The target is an ATP-dependent DNA ligase from Hyphomicrobiales: MQSEAFFIVGYEMSSVFSAGFGLLVLGAYRGADLVHVGSVGTGFKEAEAVRLRKMLDKLRWKRKQPPLPYSGGADVVWVEPTLIAEIEFRAWTADGKLRHPSYKGLRERQDNADVFRLD

The starting binder is a nanobody (VHH): EVQLVESGGGLVKPGGSLRLSCAASGFTDEILIMAWFRQAPGKEREFVSAIFSNGDTSYVDSVKGRFTISRDNAKNSLYLQMNSLRAEDTAVYYCAAEVLEDKIYSLKDYWGQGTLVTVSS

Predicted structure:
């Protein structure tokens, strides 16, 4: 098990949990480019997911083009990449994504020095 | 193939109890949320209860204290214990599962066919 911090760059709506979300979309920088590193759908308490959803809705991405290249299957609500999530995961996949990620919480301090980078 | 099959519906008098079951089969990806929805005649389908992968549960206010959702991970089954039933609980009850499809990094929803619960004198 590994643990790292990543930017939250969006969320995917859930049809069975409308007050929260189904997935958080995670990003990390490679140089100046933000890259999709995975999506996390577990590790949330219900009340925390509801509160996080409200925070994310205040951080809506305002540009038409997504903040990172994304090939996922569903529409994502993109957000400014400012909130930092602590993520526990098994390994990196061969295509550079998090294997079995689990959400552990928001970083209390927004200190980018310890946020995971791909380079 | 992924399937959700509900059972346990029926006719019951007000104040009675009923236990719904949902057998889940064919899932190869992680199920993030399992839930019960219901749809009364002429109305939109509404949320009843959900259980999350970490065991947390959620209920619509009208069923709190009367309904209990649970999941048996070994049998891959979802349950809804319904107590103190009322006429307004009459509906077709649907089992739902929301899955993270790893290869496309997206959510996919699966729905059962439904089981009818009728609460009537």
């Amino acid at each position: 098990m590994q643990s790292e911090a990543f930017f939250i760059v969006g969320y995917e709506m859930s049809s069975v949990f409308s007050a929260g979300f189904g997935l958080l979309v995670l990003g990390a920088y490679r140089g100046a480019d933000l890259v999709h590193v995975g999506s996390v759908g577990t590790g949330f308490k219900e009340a925390e997911a509801v509160r996080l959803r409200k925070m994310l809705d205040k951080l809506r991405w305002k540009r038409k083009q997504p903040p990172l290249p994304y090939s996922g299957g569903a529409d994502v609500v993109w957000v400014e990449p400012t909130l930092i999530a602590e993520i526990e995961f098994r390994a990196w996949t061969a295509d550079g994504k998090l294997r079995h990620p689990s959400y552990k919480g928001l970083r209390e301090r927004q200190d980018n020095a310890d946020v995971f980078r791909l380079d | 193939e992924v399937q959700l099959v509900e059972s346990g519906g029926g006719l019951v008098k007000p104040g009675g109890s009923l236990r719904l079951s949902c057998a889940a089969s064919g899932f190869t990806d992680e199920i993030l949320i399992m839930a019960w929805f219901r749809q009364a005649p002429g109305k939109e389908r509404e949320f009843v209860s959900a259980i999350f992968s970490n065991g947390d549960t959620s209920y619509v206010d009208s069923v709190k204290g009367r309904f209990t959702i649970s999941r048996d991970n070994a049998k891959n089954s979802l349950y809804l214990q319904m107590n103190s039933l009322r006429a307004e609980d009459t509906a077709v009850y649907y089992c739902a599962a929301e899955v993270l499809e790893d290869k496309i990094y997206s959510l996919k929803d699966y729905w059962g066919q439904g089981t009818l619960v009728t609460v009537s004198s």

Residues are numbered sequentially along each chain, not by an antibody scheme. The site on the target combines strand residues, including Glu12, Gly22, Leu23, His36 and Ser39, with loops around Val16, Thr42 and Gly73 and a helix bearing Glu46. All structures and outcomes are computed predictions rather than measurements, and may not reflect real binding.

The first mutant changes Leu32 to Phe in CDR1, where leucine rests against target Gly41. The change is predicted to hurt binding severely. No reliable binding pose emerges, perhaps because a rigid ring cannot fit so close to the target backbone. The starting sequence remains the working design.

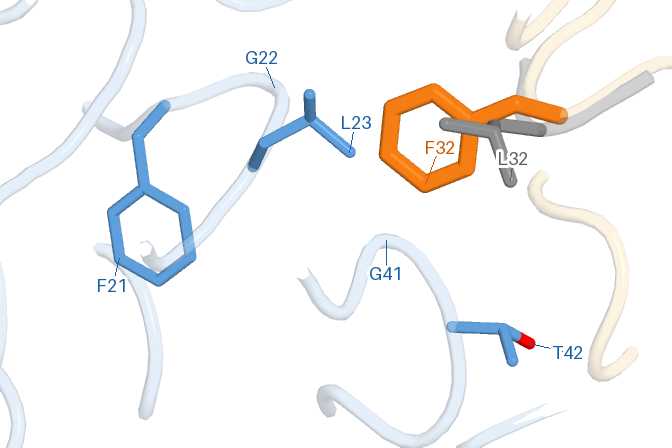
Leu32 to Phe, with the old side chain gray, the new one orange, and target residues, including Gly41 and Thr42, blue. Throughout, dashed lines are the polar contacts of just the one model drawn; the text follows the consensus of the predictions, so the two can differ.

Leu107 to Pro alters a CDR3 residue that packs against target Glu12, Gly22 and Leu23 and hydrogen-bonds to Glu12 through its backbone. The mutant is modelled as a badly compromised binder and is dropped. It cannot be placed with confidence, plausibly because proline lacks both the backbone NH and the reach of leucine.

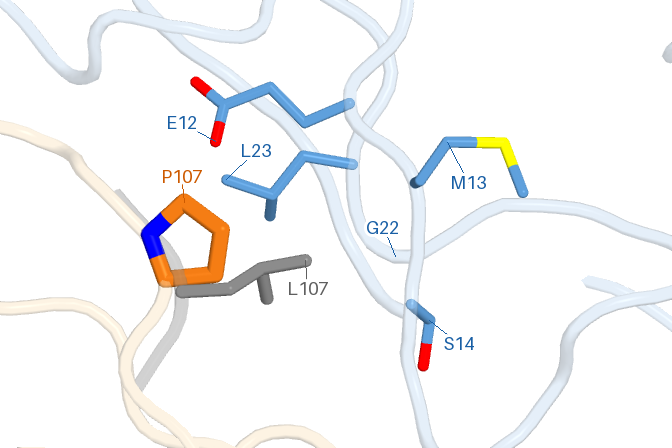
Leu107 to Pro beside target Glu12, Gly22 and Leu23.

Thr57 in CDR2 only grazes target Glu46. Introduced into this binder, Thr57 to Lys is neutral for predicted binding and is not kept. Lysine stays equally peripheral, apparently too poorly placed to exploit the opposite charge.

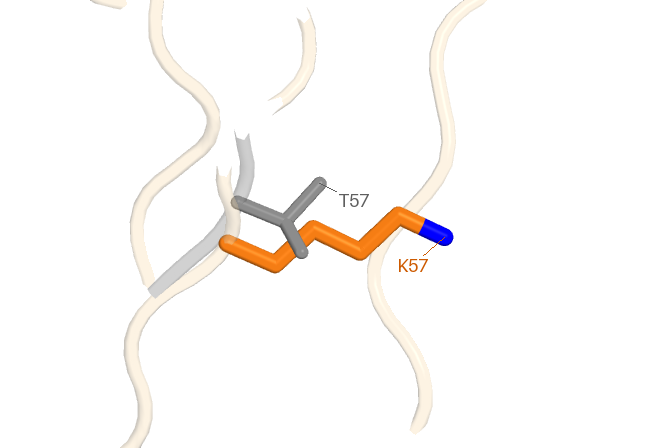
Thr57 to Lys, with no target residue close enough to draw.

Leu100 to Met changes a CDR3 side chain lying against target Leu23. Our model suggests that this enhances recognition of the target. Methionine keeps that contact and also reaches target Ser39, probably because its unbranched chain adapts better to the strand surface. Hydrogen bonds from binder Ile104 to target Gly73 and from binder Ser106 to target Glu12 are lost. Met100 enters the working design.

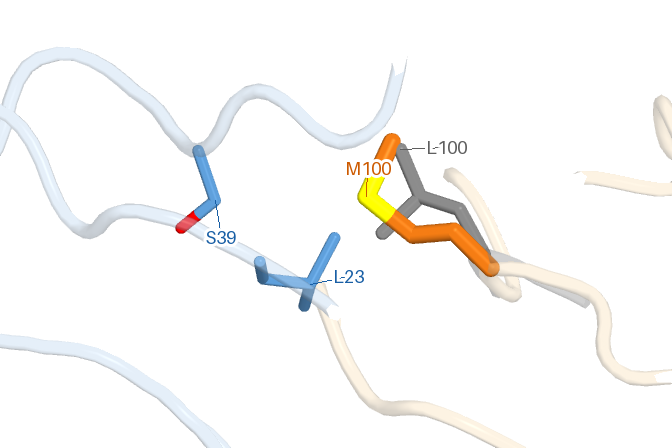
Leu100 to Met beside target Leu23 and Ser39.

Tyr105 in CDR3 covers target His36, Gly38, Ser39 and Lys97. When Tyr105 to Gly is applied, binding is expected to weaken. Glycine merely brushes target Leu23, Ser39 and Tyr70. Elsewhere, binder Met100 loses its packing against target Ser39, while binder Ser53 gains a hydrogen bond to target Thr42. Losing the broad aromatic surface is the likely cost, and tyrosine stays.

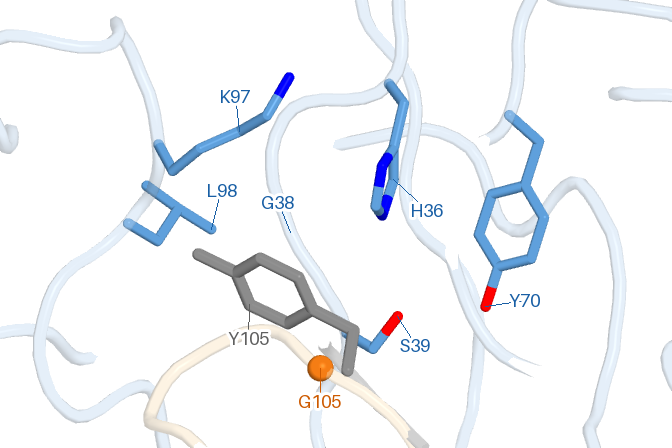
Tyr105 to Gly beside target His36, Gly38, Ser39 and Lys97.

Leu107 to Phe replaces the CDR3 leucine seated against target Glu12, Gly22 and Leu23. Computed binding comes out far weaker than for the working design. No dependable pose is found, suggesting that hydrophobicity is not enough here and that size and shape matter. Leucine is retained.

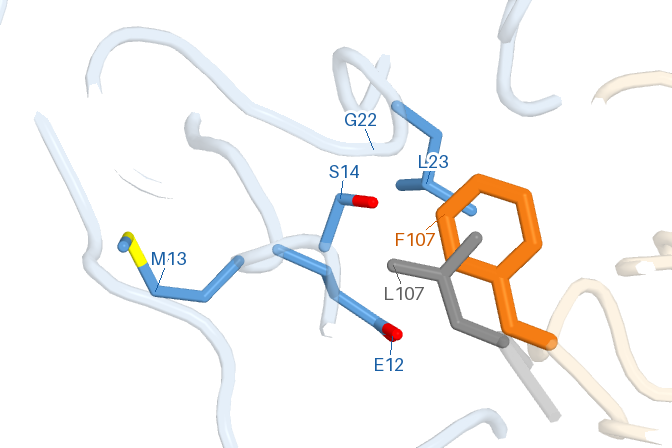
Leu107 to Phe beside target Glu12, Gly22 and Leu23.

Ser53 to Gln lengthens a CDR2 residue that makes glancing contact with target Thr42. The change neither helps nor hurts predicted binding and is not adopted. Glutamine does pack against Thr42, but the cost of ordering a flexible side chain may cancel the gain.

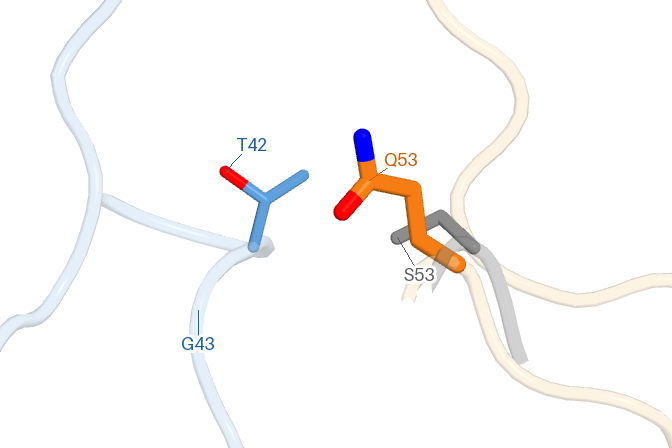
Ser53 to Gln beside target Thr42 and Gly43.

Glu98 to Gln removes the charge from a CDR3 residue that hydrogen-bonds to target Ser14 and the Ser15 backbone and packs against Ser14 and Val16. The mutant behaves in the model as a much poorer binder and is discarded. Its placement on the target is uncertain. Since the side chains are similar in size, the target loop probably needs the carboxylate, whose oxygens both accept hydrogen bonds.

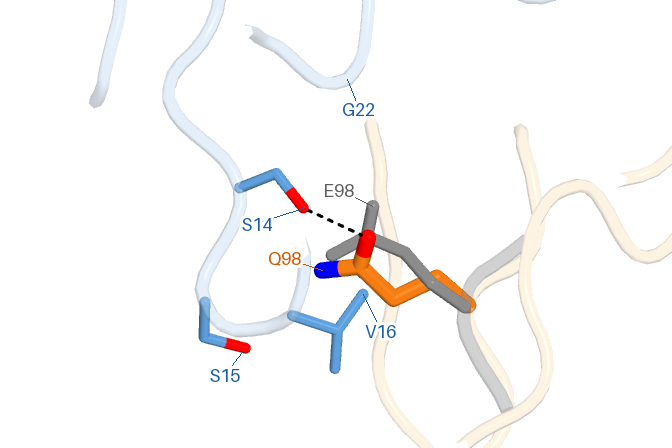
Glu98 to Gln beside target Ser14, Ser15 and Val16.

Ser106 in CDR3 lies at the fringe of target Glu12, Leu23, Gly73 and Ala74. Ser106 to Asn is a setback for predicted binding, so serine stays. Asparagine packs against target Gly73, an added contact that does not explain the decline.

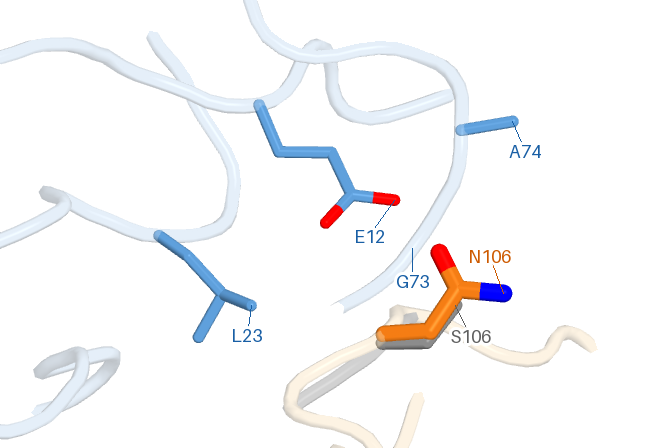
Ser106 to Asn beside target Glu12, Leu23, Gly73 and Ala74.

Leu107 to Pro is now tested alongside binder Met100, with the leucine still contacting target Glu12, Gly22 and Leu23. The model suggests that it greatly hinders recognition, and it is dropped. Again no trustworthy pose results, consistent with a need for leucine's packing and its backbone hydrogen bond to Glu12.

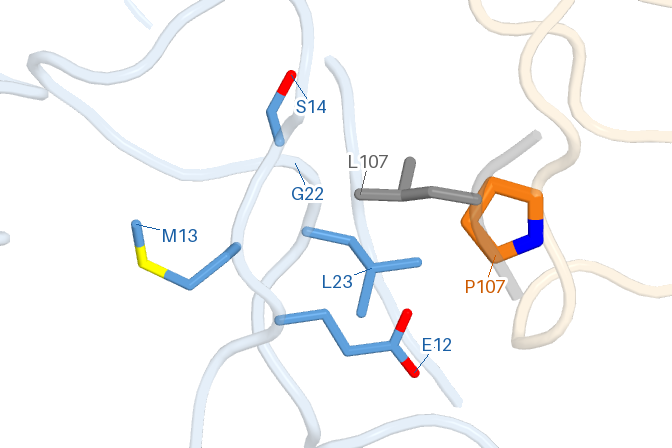
Leu107 to Pro near target Glu12, Ser14, Gly22 and Leu23.

Asn54 in CDR2 hydrogen-bonds to the backbone of target Phe44. When Asn54 to Ser is applied, binding is expected to strengthen greatly. Serine also bonds to that backbone, and binder Asp56 now sits near the like charge of target Glu46. These contacts do not account for the gain, though a smaller residue may form the bond with less strain. Ser54 joins Met100 in the working design.

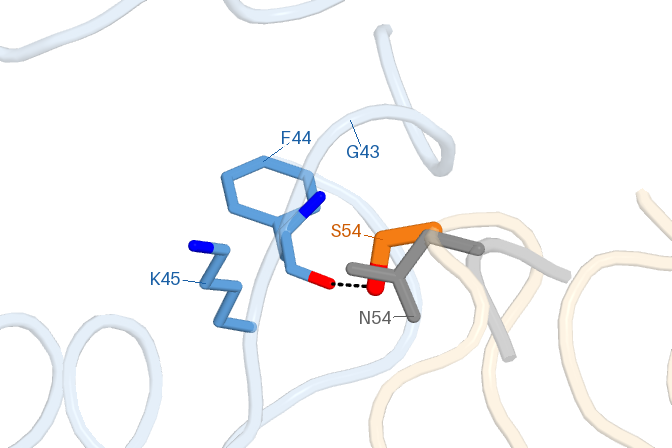
Asn54 to Ser beside target Gly43, Phe44 and Lys45.

Ile104 in CDR3 only skims target Gly72 and Gly73. With Ile104 to Thr, computed binding comes out about equal to that of the working design. Threonine makes the same marginal contacts, while binder Leu107 adds packing against target Ser14. The side chain at 104 seems to contribute little, and isoleucine is kept.

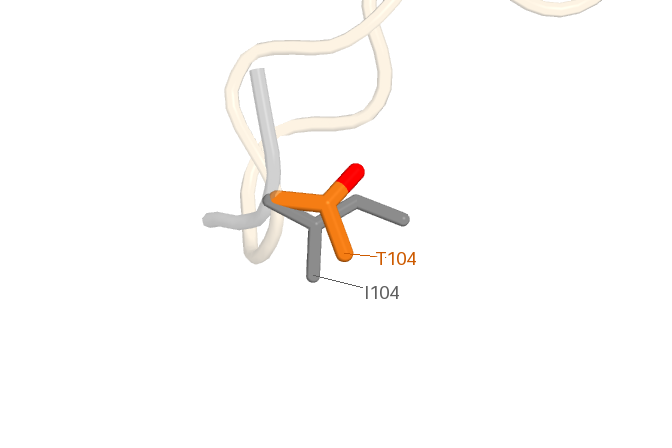
Ile104 to Thr, with no target residue near enough to be shown.

Ile33 to Phe enlarges a CDR1 residue packed against target Val16 and Phe17. The change sharply hurts predicted binding and is rejected. Phenylalanine keeps those contacts and extends to target Gly22, so lost contact is not the explanation. The ring may instead crowd a hydrophobic patch that isoleucine already fits.

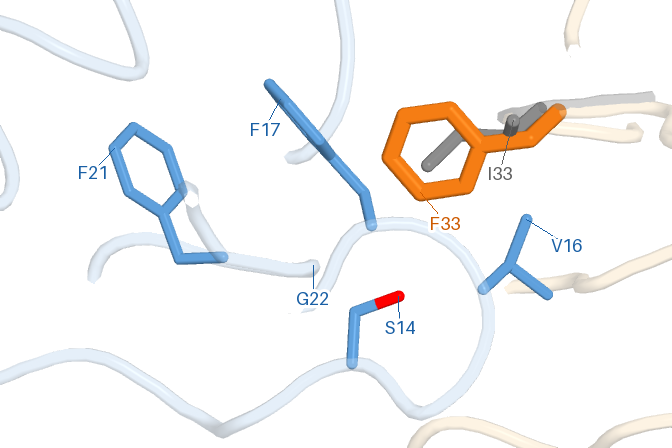
Ile33 to Phe beside target Val16, Phe17 and Gly22.

Phe52 to Tyr adds a hydroxyl to a CDR2 ring resting on target Phe17 and Glu46. The mutant is modelled as a severely compromised binder, and phenylalanine stays. Tyrosine has the same partners, and the close approach of binder Asp56 to target Glu46 disappears. Neither explains the loss, but partly burying a hydroxyl without a hydrogen-bond partner could.

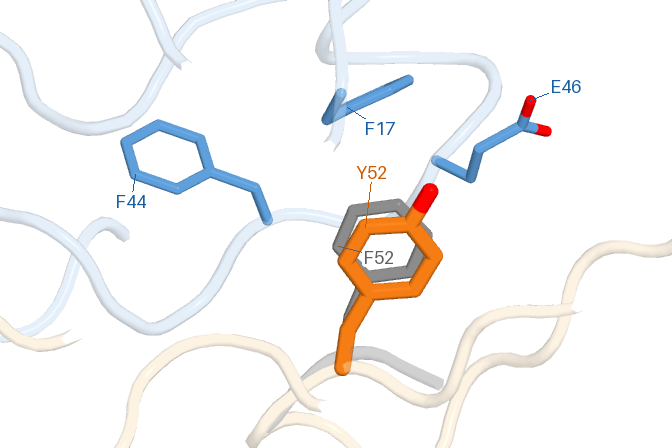
Phe52 to Tyr beside target Phe17, Phe44 and Glu46.

Asp109 in CDR3 hydrogen-bonds to target Ser15. Introduced into this binder, Asp109 to Ala is a predicted improvement for binding. Alanine gives up the bond and scarcely reaches Ser15, which suggests that the bond did not repay the cost of stripping water from a charged group. Ala109 is carried forward with Ser54 and Met100.

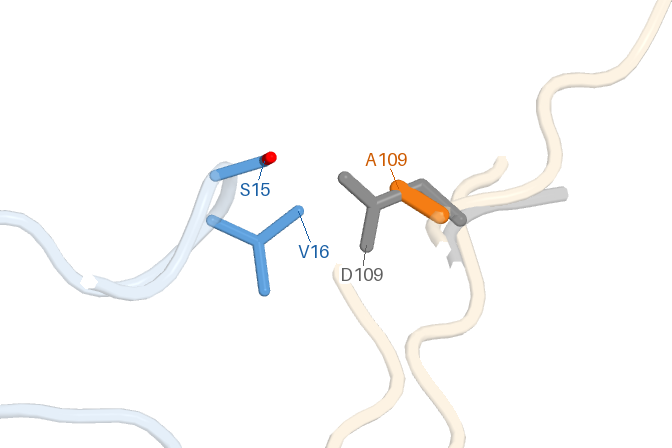
Asp109 to Ala beside target Ser15 and Val16.

Thr57 to Lys is tested in this working design, where the CDR2 threonine still only grazes target Glu46. Our model suggests that recognition is essentially unaffected. Lysine again forms no salt bridge with Glu46, and threonine is retained.

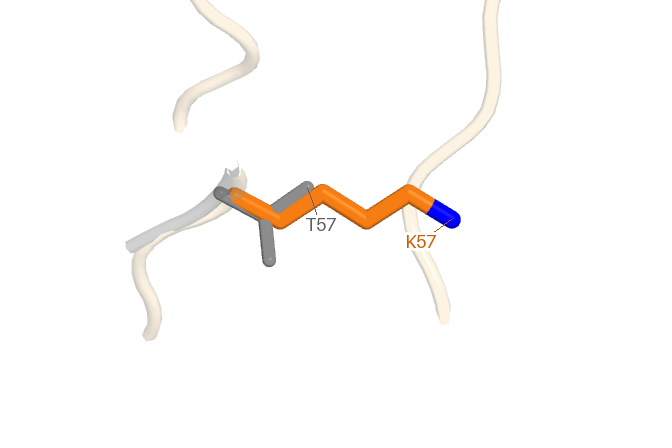
Thr57 to Lys, with no target residue within drawing range.

Glu98 in CDR3 hydrogen-bonds to target Ser14 and Ser15 and lies against Val16. When Glu98 to Leu is applied, binding is expected to weaken drastically. The model finds no convincing pose. Leucine's side chain cannot hydrogen-bond, so this result, like that for glutamine, points to a need for the carboxylate. Glutamate stays.

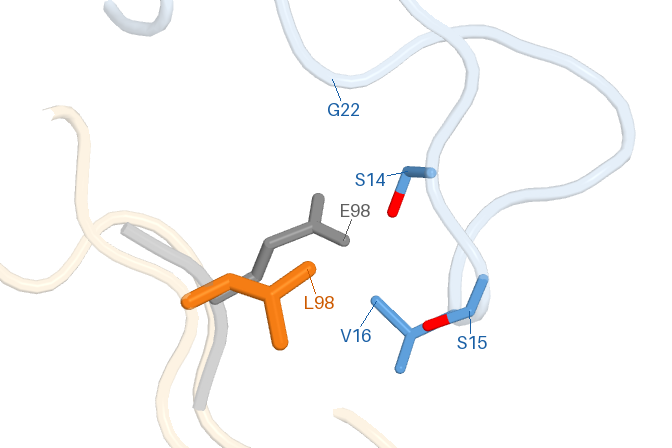
Glu98 to Leu beside target Ser14, Ser15 and Val16.

Ser54 to Asp puts a charge on the CDR2 residue that bonds to the backbone of target Phe44. Computed binding comes out weaker than for the working design, which keeps serine. Aspartate trades the backbone bond for a salt bridge with target Lys45. That pairing may be worth less, since water competes strongly for charged groups.

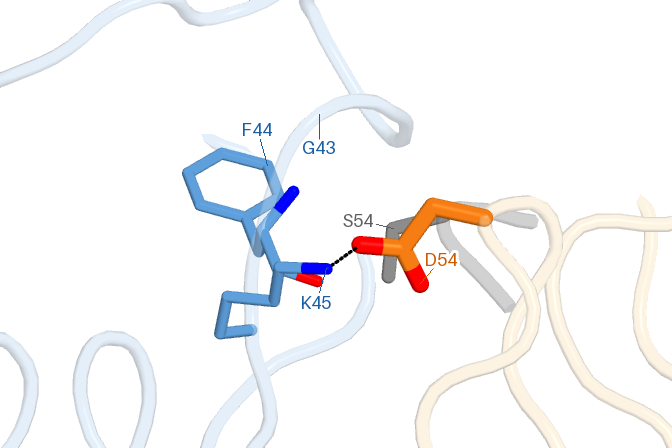
Ser54 to Asp beside target Gly43, Phe44 and Lys45.

Leu107 to Tyr alters the CDR3 contact with target Glu12, Gly22 and Leu23. The change is predicted to hurt binding severely and is not kept. As with proline and phenylalanine, no reliable pose emerges, suggesting a space that fits leucine closely and accepts rings poorly.

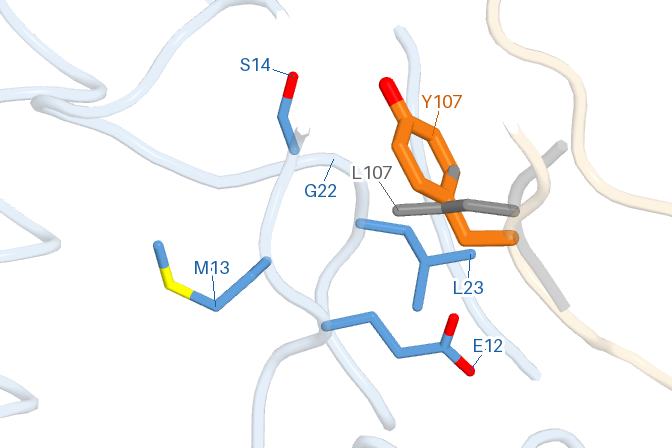
Leu107 to Tyr beside target Glu12, Gly22 and Leu23.

The best design of the series combines Asn54 to Ser, Leu100 to Met and Asp109 to Ala, and is predicted to bind far better than the start, with a confidently modelled interface: EVQLVESGGGLVKPGGSLRLSCAASGFTDEILIMAWFRQAPGKEREFVSAIFSSGDTSYVDSVKGRFTISRDNAKNSLYLQMNSLRAEDTAVYYCAAEVMEDKIYSLKAYWGQGTLVTVSS

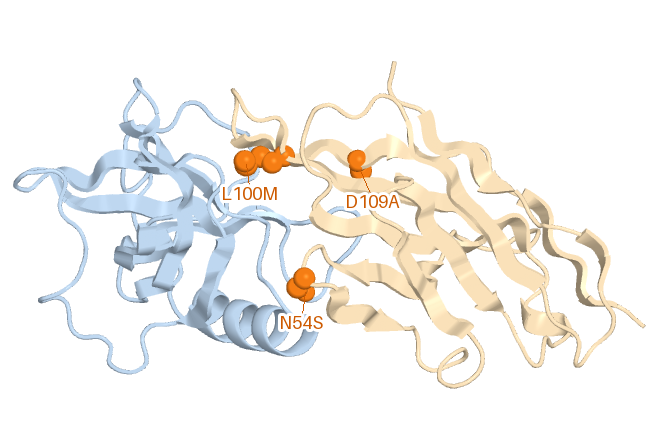
The whole final complex, with the target pale blue, the binder pale orange and side chains that differ from the start as orange spheres.

The predictions favor a binder whose CDR3 offers the Glu98 carboxylate to target Ser14 and Ser15, fits Leu107 against target Glu12, Gly22 and Leu23, and lays the Tyr105 ring against target His36. They also favor closely fitted hydrophobic residues in the other loops: binder Leu32 on target Gly41, and binder Ile33 and Phe52 around target Phe17. Among the side chains tried in the binder, they prefer a small serine at 54 to bond with the target Phe44 backbone, a flexible methionine at 100 against target Leu23, serine at 106 and an uncharged alanine at 109.

They disfavor aromatic rings at binder positions 32, 33 and 107, proline at 107, glycine at 105, a hydroxyl on the ring at 52, aspartate at 54 and loss of the charge at 98. Positions 53, 57 and 104 tolerate the changes tested without benefit. On this surface, predicted binding appears to depend more on how well each side chain fits than on adding contacts.